# Substitutions at a nanobody interface with a Magnetospirillum protein

The target was a polymerase nucleotidyl transferase domain-containing protein from an unclassified Magnetospirillum, possibly a single domain of it.

Target sequence: MAKLDDVLAVLRAHADELRARGVLHAGVFGSVARGEDTGESDVDVAVEFDPAHPVGLFQFVAIERTISDLLGSPVDMIELHEMSRPRFRQAVERDRVDAF

Starting nanobody, numbered sequentially along the chain: QVQLQESGGGLVQAGGSLRLSCAASGRTSSTYAMGWFRQAPGTEREFVAAIKVKYGGTYYADSVKGRFTISIDKAKNTVYLQMNSLKPEDTAVYYCAAALRRGLDPSSFYWGQGTQVTVSS

Backbone model:
């Protein structure tokens, strides 16, 4: 509960910076979003980039690191539109809590 | 502490296909990403494709997009590179790489020994 609210608040407070880096939308999923996180859980973040300008691997990793630094926690970032596993994509959509 | 073993290289005609495999062993549970690089004689080793292990996000060099597909079998700790529509310029030694840390500094990757791919015209 408190961790989800903290994560959302940080993402929302930095939304303009993240948008400037190409992150159009961001949400939290996984154990943090479900209130099931442990002290060792990574924060799972789903992002959407501009589909006309795909982000390469190095830029993706740089953005993931930026979010991790902002949150003070390890982050596993995914780009939802690039997920090839339908069951996983549906689970992310069910759990996702949007920051922006 | 991660050992990588490539297989599947060989000689193929232009337009043909090959599938490379990279089996990882050792302390693989914290692997962040795995991928493929290639190096032709007289050139720098160049990025080909990568997959993030946890959720399967994939990335490709522009020169191989639409022709190569990377995938992973987590149960076997094995990464595959399906190479279709091969061209003579794809001729190179292909190296499997594993990154255990976020941030993709090649000096910190674990590398395989390489497998030769030769595409004849």
């Amino acid at each position: 509960m408190a961790k989800l609210d903290d994560v959302l608040a940080v993402l929302r407070a930095h939304a303009d910076e993240l948008r400037a880096r190409g992150v159009l939308h961001a949400g939290v999923f996984g154990s943090v979003a479900r209130g099931e996180d442990t002290g060792e859980s990574d924060v799972d973040v789903a992002v959407e980039f501009d589909p006309a300008h795909p982000v390469g691997l190095f830029q993706f990793v740089a953005i993931e690191r930026t979010i991790s630094d902002l949150l003070g926690s390890p982050v596993d970032m995914i780009e939802l539109h690039e997920m090839s596993r339908p069951r996983f994509r549906q689970a992310v959509e069910r759990d996702r809590v949007d920051a922006f | 502490q991660v050992q990588l073993q490539e297989s599947g290289g060989g000689l193929v005609q232009a337009g043909g296909s090959l599938r490379l495999s990279c089996a990882a062993s050792g302390r693989t549970s914290s692997t962040y990403a795995m991928g493929w690089f290639r190096q032709a004689p007289g050139t720098e080793r160049e990025f080909v494709a990568a997959i993030k292990v946890k959720y399967g996000g994939t990335y490709y060099a522009d020169s191989v997009k639409g022709r190569f597909t990377i995938s992973i079998d987590k149960a076997k700790n094995t990464v595959y590179l399906q190479m279709n529509s091969l061209k003579p310029e794809d001729t190179a030694v292909y190296y499997c790489a594993a990154a255990l840390r976020r941030g993709l500094d090649p000096s910190s990757f674990y590398w395989g020994q390489g497998t030769q791919v030769t595409v004849s015209s």

All structures and binding outcomes described here were computed, and none was measured.

## CDR loops around target Asp44, Glu64 and Asp76

The first candidate, Tyr32Val/Lys54Ile/Tyr55Ser, was expected to hurt binding relative to the starting design, which served as the reference. It could not be placed reliably on the target. Binder Tyr32 had hydrogen-bonded to target Glu64, Lys54 had formed salt bridges with Asp44 and Asp76, and Tyr55 had lain against Phe29, Ile78 and Phe88. The replacements offered neither the charge nor the rings.

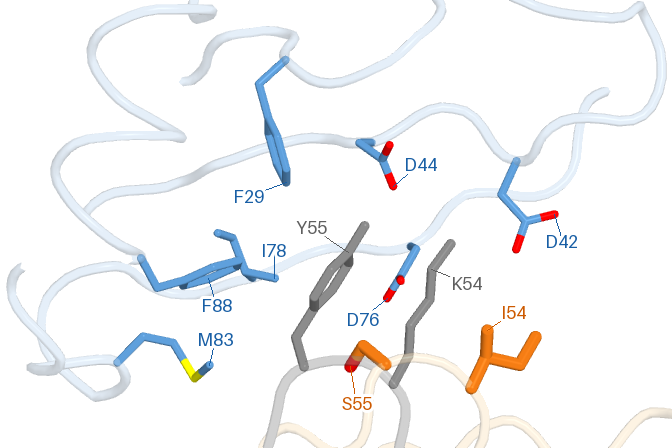
Tyr55Ser and Lys54Ile near target Phe29, Asp44, Asp76 and Phe88, with old side chains gray, new ones orange and target residues blue. Here and below, any dashes link polar atoms that lie close in one sampled model; a bond that most other predictions lack is treated as absent in the text.

Thr31Ile/Gly56Glu/Arg102Phe was expected to make little difference. The binder repositioned, with residue 31 still out of contact and Glu56 grazing target Ser84 and Arg85. Phe102 gave up the arginine's salt bridges to target Glu64 and Asp76, suggesting that these were dispensable. The reference was kept.

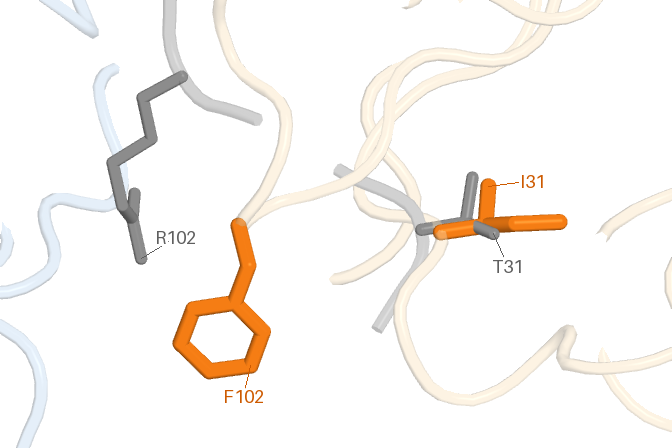
Arg102Phe and Thr31Ile, with the old binder overlaid on the new pose and no target residue close enough to draw.

Ala50Pro/Tyr55Asp/Gly56Met, all in CDR2, was expected to hurt. No dependable complex emerged. Asp55 may have put a negative charge beside target Asp44 and Asp76, and Pro50 may have distorted its strand.

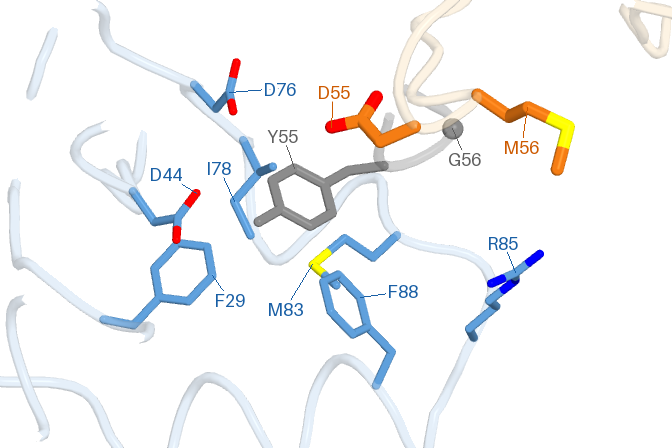
Tyr55Asp and Gly56Met near target Phe29, Asp44, Asp76 and Phe88.

Tyr32Val/Lys54Arg/Arg102Lys was also expected to hurt. The binding mode became uncertain although both positive charges were preserved. Their altered reach, or the loss of Tyr32 against target Glu64, could have been responsible.

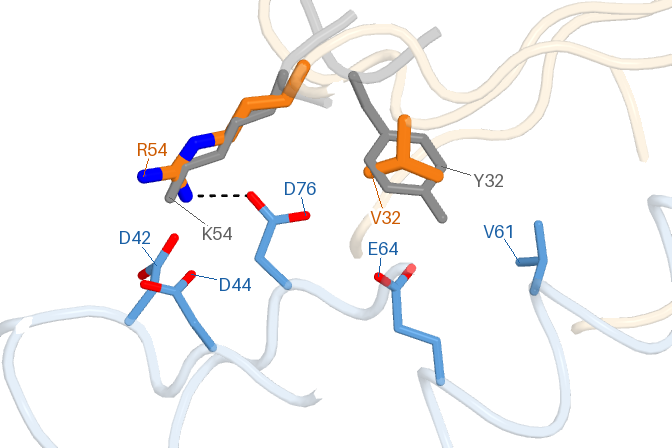
Lys54Arg and Tyr32Val near target Asp44, Glu64 and Asp76.

## The hydrophobic patches at target Leu57 and Phe88

Ala33Leu/Tyr55His/Gly57Val was expected to help greatly and became the reference. Where the smaller residues had made no lasting contact, binder Leu33 reached target Leu57, and Val57 met Ile78 and Phe88. His55 touched less of the target than tyrosine had, but kept the contacts with Phe29 and Phe88, the hydrogen bond to Asp44 and the backbone bond to Arg85.

The binder also shifted, bringing its Phe37 and Ala50 against the target's Leu57 patch, while Lys54 lost its salt bridge to Asp76 and Lys52 left Phe60. Better burial of nonpolar surface plausibly explained the gain, though no substitution was tested alone.

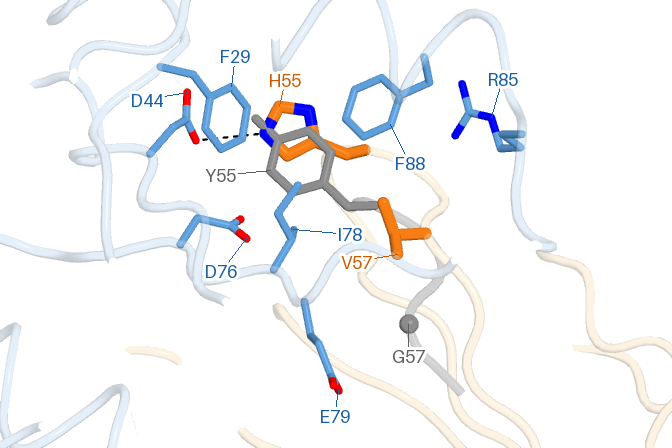
Tyr55His and Gly57Val near target Phe29, Asp44, Ile78 and Phe88.

His55Tyr/Arg101Gly/Phe109Ile was expected to hurt. Tyr55 regained contact with target Asp76, but the binder moved and its Val57 left Phe88. In CDR3, Arg102 took over the salt bridge from Arg101 to target Asp42, while Ile109 lost the phenylalanine's contacts with Leu57, Phe58 and Val61, a likely cost.

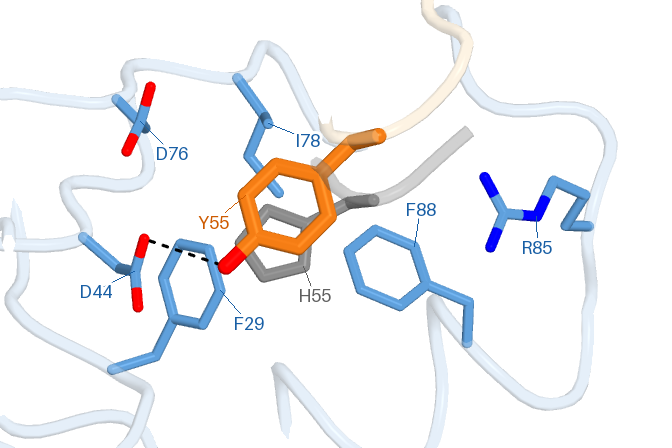
His55Tyr near target Phe29, Asp44, Asp76 and Phe88.

Leu33Ala/His55Phe/Arg102Phe was expected to hurt severely, and its placement was unreliable. Ala33 was probably too short to cover target Leu57, and the Phe55 ring could not hydrogen-bond to Asp44. Binder Arg102 had only skimmed target Pro74 and had little contact to lose.

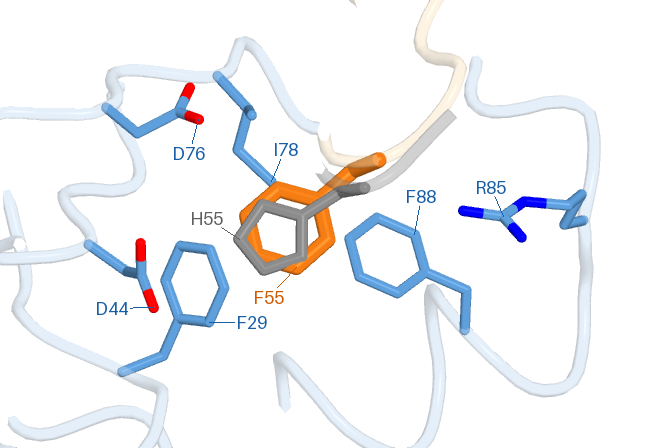
His55Phe near target Phe29, Asp44 and Phe88.

A large penalty was likewise expected from Lys54Leu/Val57Ile/Pro106Arg. No convincing complex was obtained. Leu54 could not replace the salt bridge to target Asp44, and Ile57 added bulk beside Ile78 and Phe88. Arg106 may have been repelled by target Arg65, to which the proline's backbone had hydrogen-bonded.

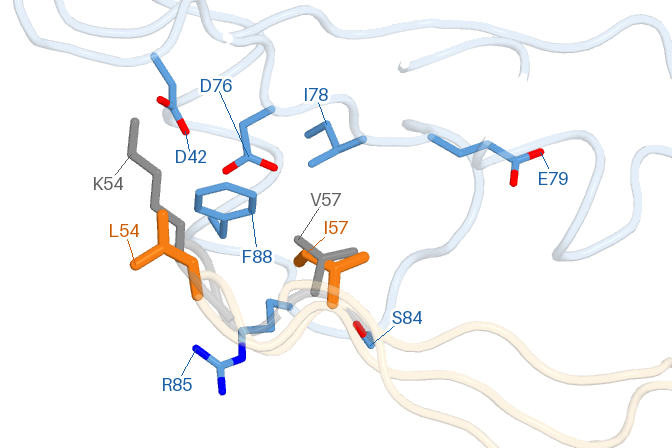
Val57Ile and Lys54Leu near target Asp76, Ile78 and Phe88.

## The target helix bearing Glu64 and Arg65

Lys52Tyr/Leu100Glu/Ser107Val was expected to hurt greatly. The binder found no well-defined position. Its Lys52 had bridged target Glu64 and Asp76 and hydrogen-bonded to the Met77 backbone, a role poorly suited to a bulky, neutral tyrosine. Leu100 had bonded to target Arg65 through its backbone and Ser107 had only brushed it, so their part was less clear.

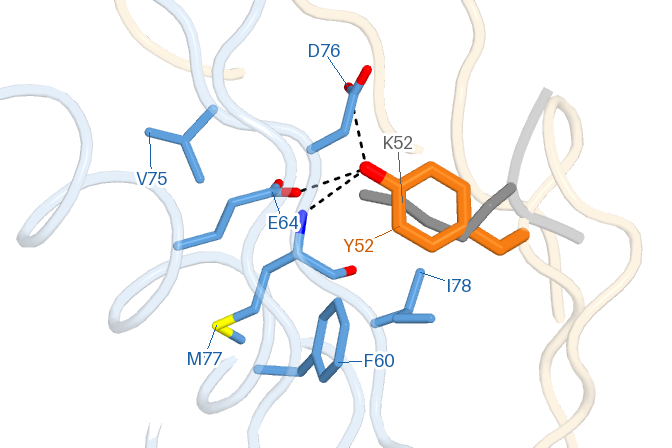
Lys52Tyr near target Glu64, Asp76 and Met77.

Tyr32Asp/Arg101Gly/Arg102Pro was expected to help greatly and was carried forward as the reference. Pro102 settled against target Glu64, Arg65 and Ser68, which the arginine had not engaged in the previous reference. Its compact ring may have fitted the helix surface and steadied CDR3. The other contacts did not explain the gain: Gly101 lost the salt bridge to target Asp42, and Asp32 exchanged a hydrogen bond for an unfavorable position near the like charges of Glu64 and Asp76.

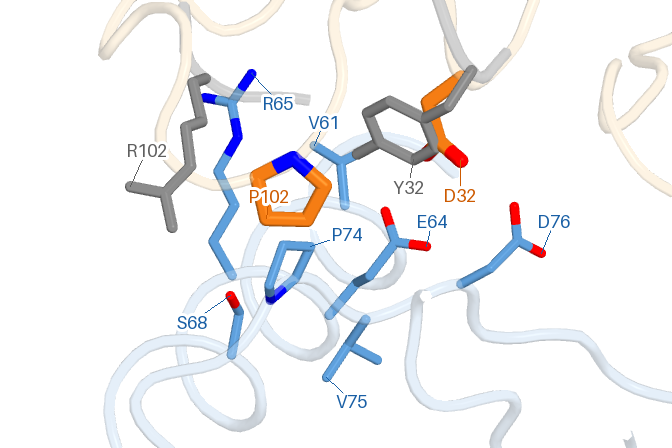
Tyr32Asp and Arg102Pro near target Glu64, Arg65, Ser68 and Asp76.

## Contacts around target Leu57 and Phe58

Gly56Asp/Asp105Tyr/Phe109Ile was expected to hurt considerably. Ile109 retained target Phe58 but no longer reached Leu57 or Val61, and the backbone hydrogen bonds from binder residues 105 and 106 to Arg65 disappeared. Residue 56 stayed marginal to target Arg85, so the damage probably lay in CDR3.

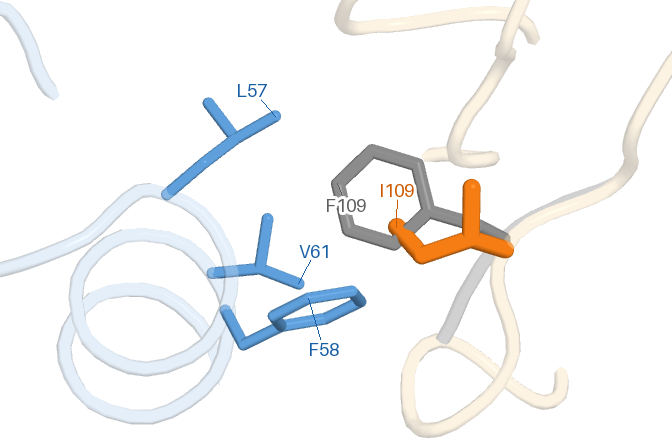
Phe109Ile near target Leu57, Phe58 and Val61.

For Ala50Gly/Tyr59Phe/Phe109Leu, the expectation was again that it would hurt greatly. Gly50 and Leu109 lost their hold on the target's Leu57 patch. Phe59, lacking the hydroxyl to bond with the target's Glu79 backbone, moved from Glu79 and His81 to Gly56, Leu57 and Phe60. In the altered orientation, binder Lys52 lost Asp76 and Met77, and new contacts elsewhere apparently did not compensate.

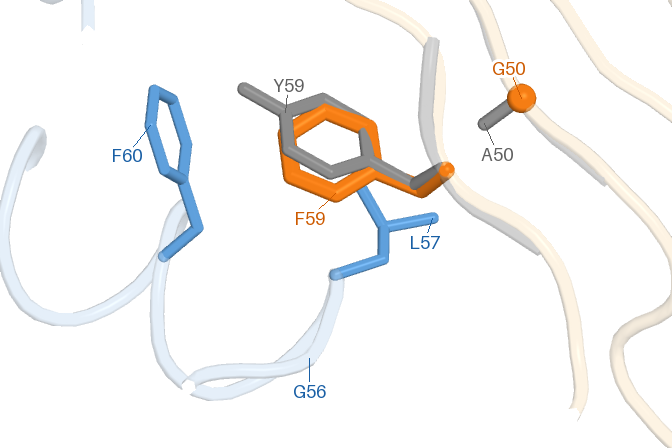
Tyr59Phe and Ala50Gly near target Gly56, Leu57 and Phe60, with the old binder overlaid on the new pose.

## CDR2 and CDR3 around target Asp44 and Arg65

His55Leu/Pro106Gly/Ser107Gly was expected to hurt substantially. Leu55 kept target Phe88 but lost Phe29 and the hydrogen bond to Asp44, and neighboring Lys54 lost its salt bridge. The backbone bond from residue 106 to target Arg65 also broke, perhaps because consecutive glycines loosened CDR3.

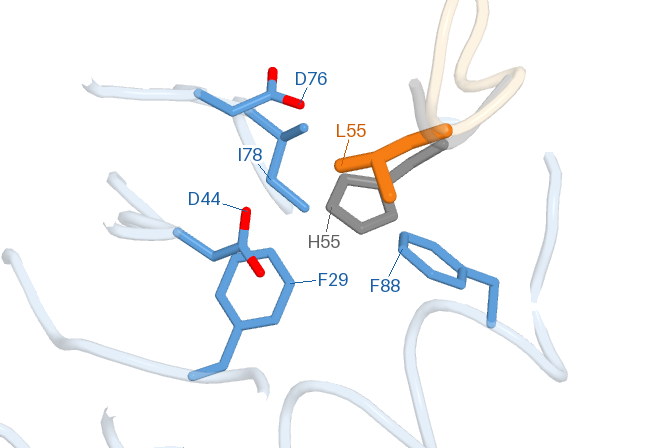
His55Leu near target Phe29, Asp44, Asp76 and Phe88.

Gly56Ala/Thr58Leu/Asp105Glu was expected neither to help nor to hurt appreciably, and the reference stood. Binder residues 56 and 58 remained peripheral, beside target Arg85 and His81. Residues 105 and 106 lost their backbone bonds to target Arg65, but a new hydrogen bond to it from Ser107 may have compensated.

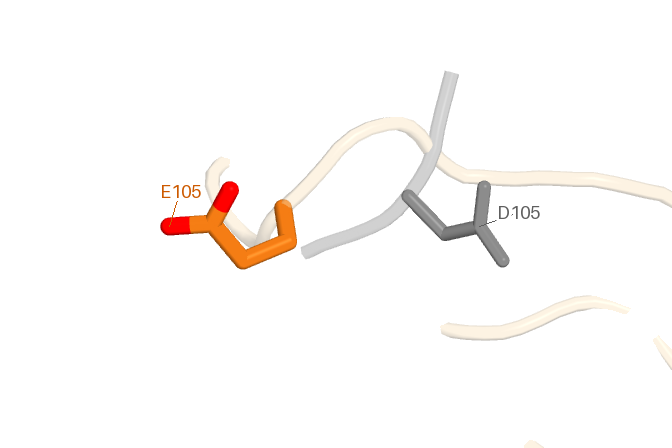
Asp105Glu, with the old binder overlaid on the new pose and no target residue near enough to draw.

Leu33Trp/Pro102Leu/Ser108Trp was expected to hurt heavily. Trp33 extended from target Leu57 to Phe60 and Val61, and Trp108 leaned on Arg65. However, Leu102 only grazed the helix that proline had fitted, and binder Pro106 lost its bond to Arg65. The added bulk may have displaced CDR3.

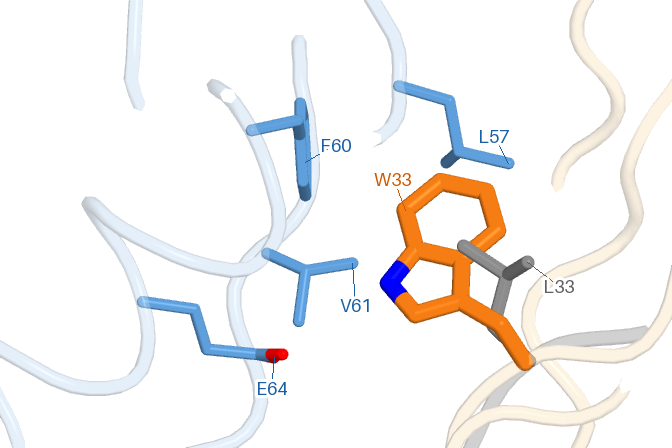
Leu33Trp near target Leu57, Phe60, Val61 and Glu64.

His55Tyr/Leu100Thr/Pro102Arg was expected to hurt. Tyr55 preserved the histidine's contacts and Thr100 gave up only a faint one, which pointed to position 102. Arg102 left the target helix for Pro74 and a salt bridge with Asp42, and binder Pro106 lost its bond to Arg65. The salt bridge seemed a poor exchange for that fit.

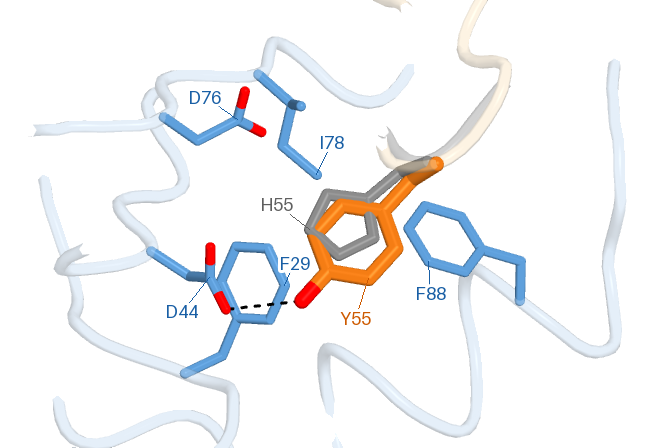
His55Tyr near target Phe29, Asp44 and Phe88.

His55Val/Val57Ile/Ser107Asp was expected to hurt markedly. Its binding mode could not be established. Val55 lacked both a ring to meet target Phe29 and a polar group for Asp44, while Ile57 may have crowded Ile78 and Phe88. The effect of Asp107, at a position marginal to target Arg65, was unclear.

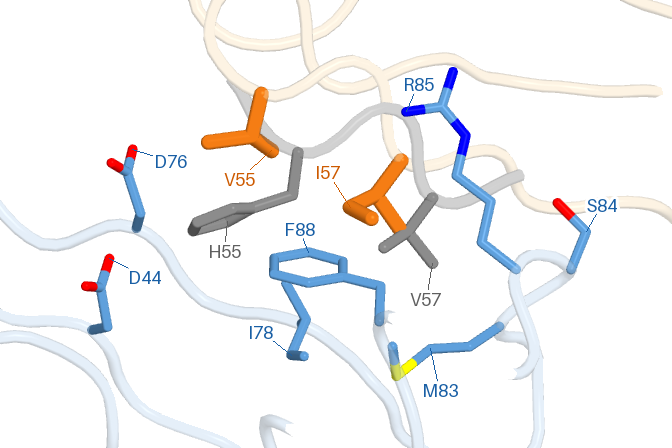
His55Val and Val57Ile near target Asp44, Ile78 and Phe88.

## The interface as a whole

The best design combined Ala33Leu/Tyr55His/Gly57Val with Tyr32Asp/Arg101Gly/Arg102Pro. It was predicted to bind far better than the starting nanobody, with a confidently modelled interface.

Final sequence: QVQLQESGGGLVQAGGSLRLSCAASGRTSSTDLMGWFRQAPGTEREFVAAIKVKHGVTYYADSVKGRFTISIDKAKNTVYLQMNSLKPEDTAVYYCAAALGPGLDPSSFYWGQGTQVTVSS

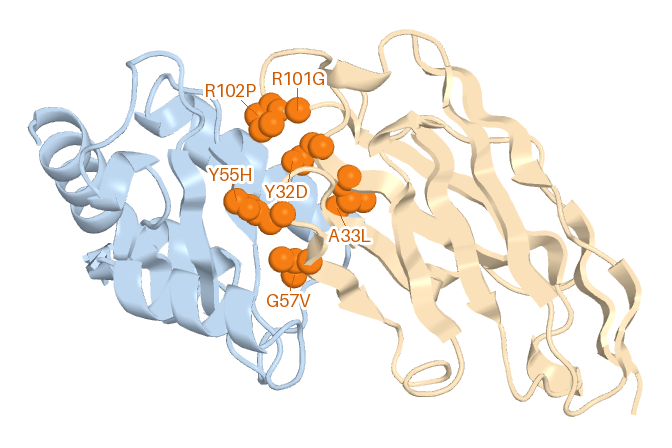
The final complex, with the target pale blue, the binder pale orange and side chains that differ from the start as orange spheres.

The predictions favored nonpolar coverage of target Leu57, Phe58 and Val61, supplied jointly by binder Leu33, Ala50, Phe109 and the framework residues Phe37, Phe47 and Trp111. Around target Phe29, Ile78 and Phe88, they favored valine at binder position 57 and, at 55, a ring able to hydrogen-bond to Asp44, with histidine in the best design.

Binder lysines at 52 and 54 suited the target's acidic Asp44, Glu64 and Asp76, and Tyr59 supplied a hydrogen bond to the Glu79 backbone. At the target helix, the predictions favored a compact Pro102 and CDR3 hydrogen bonds to Arg65. Binder positions 31, 56 and 58 appeared tolerant, and Asp32 was retained without evidence that it helped in itself.

Because substitutions always came in groups, the warnings were inferences. The predictions argued against removing the charge at 52 or 54, placing a side chain at 55 without both ring and polar group, enlarging Val57, making Phe109 aliphatic, or replacing Pro102 or Pro106.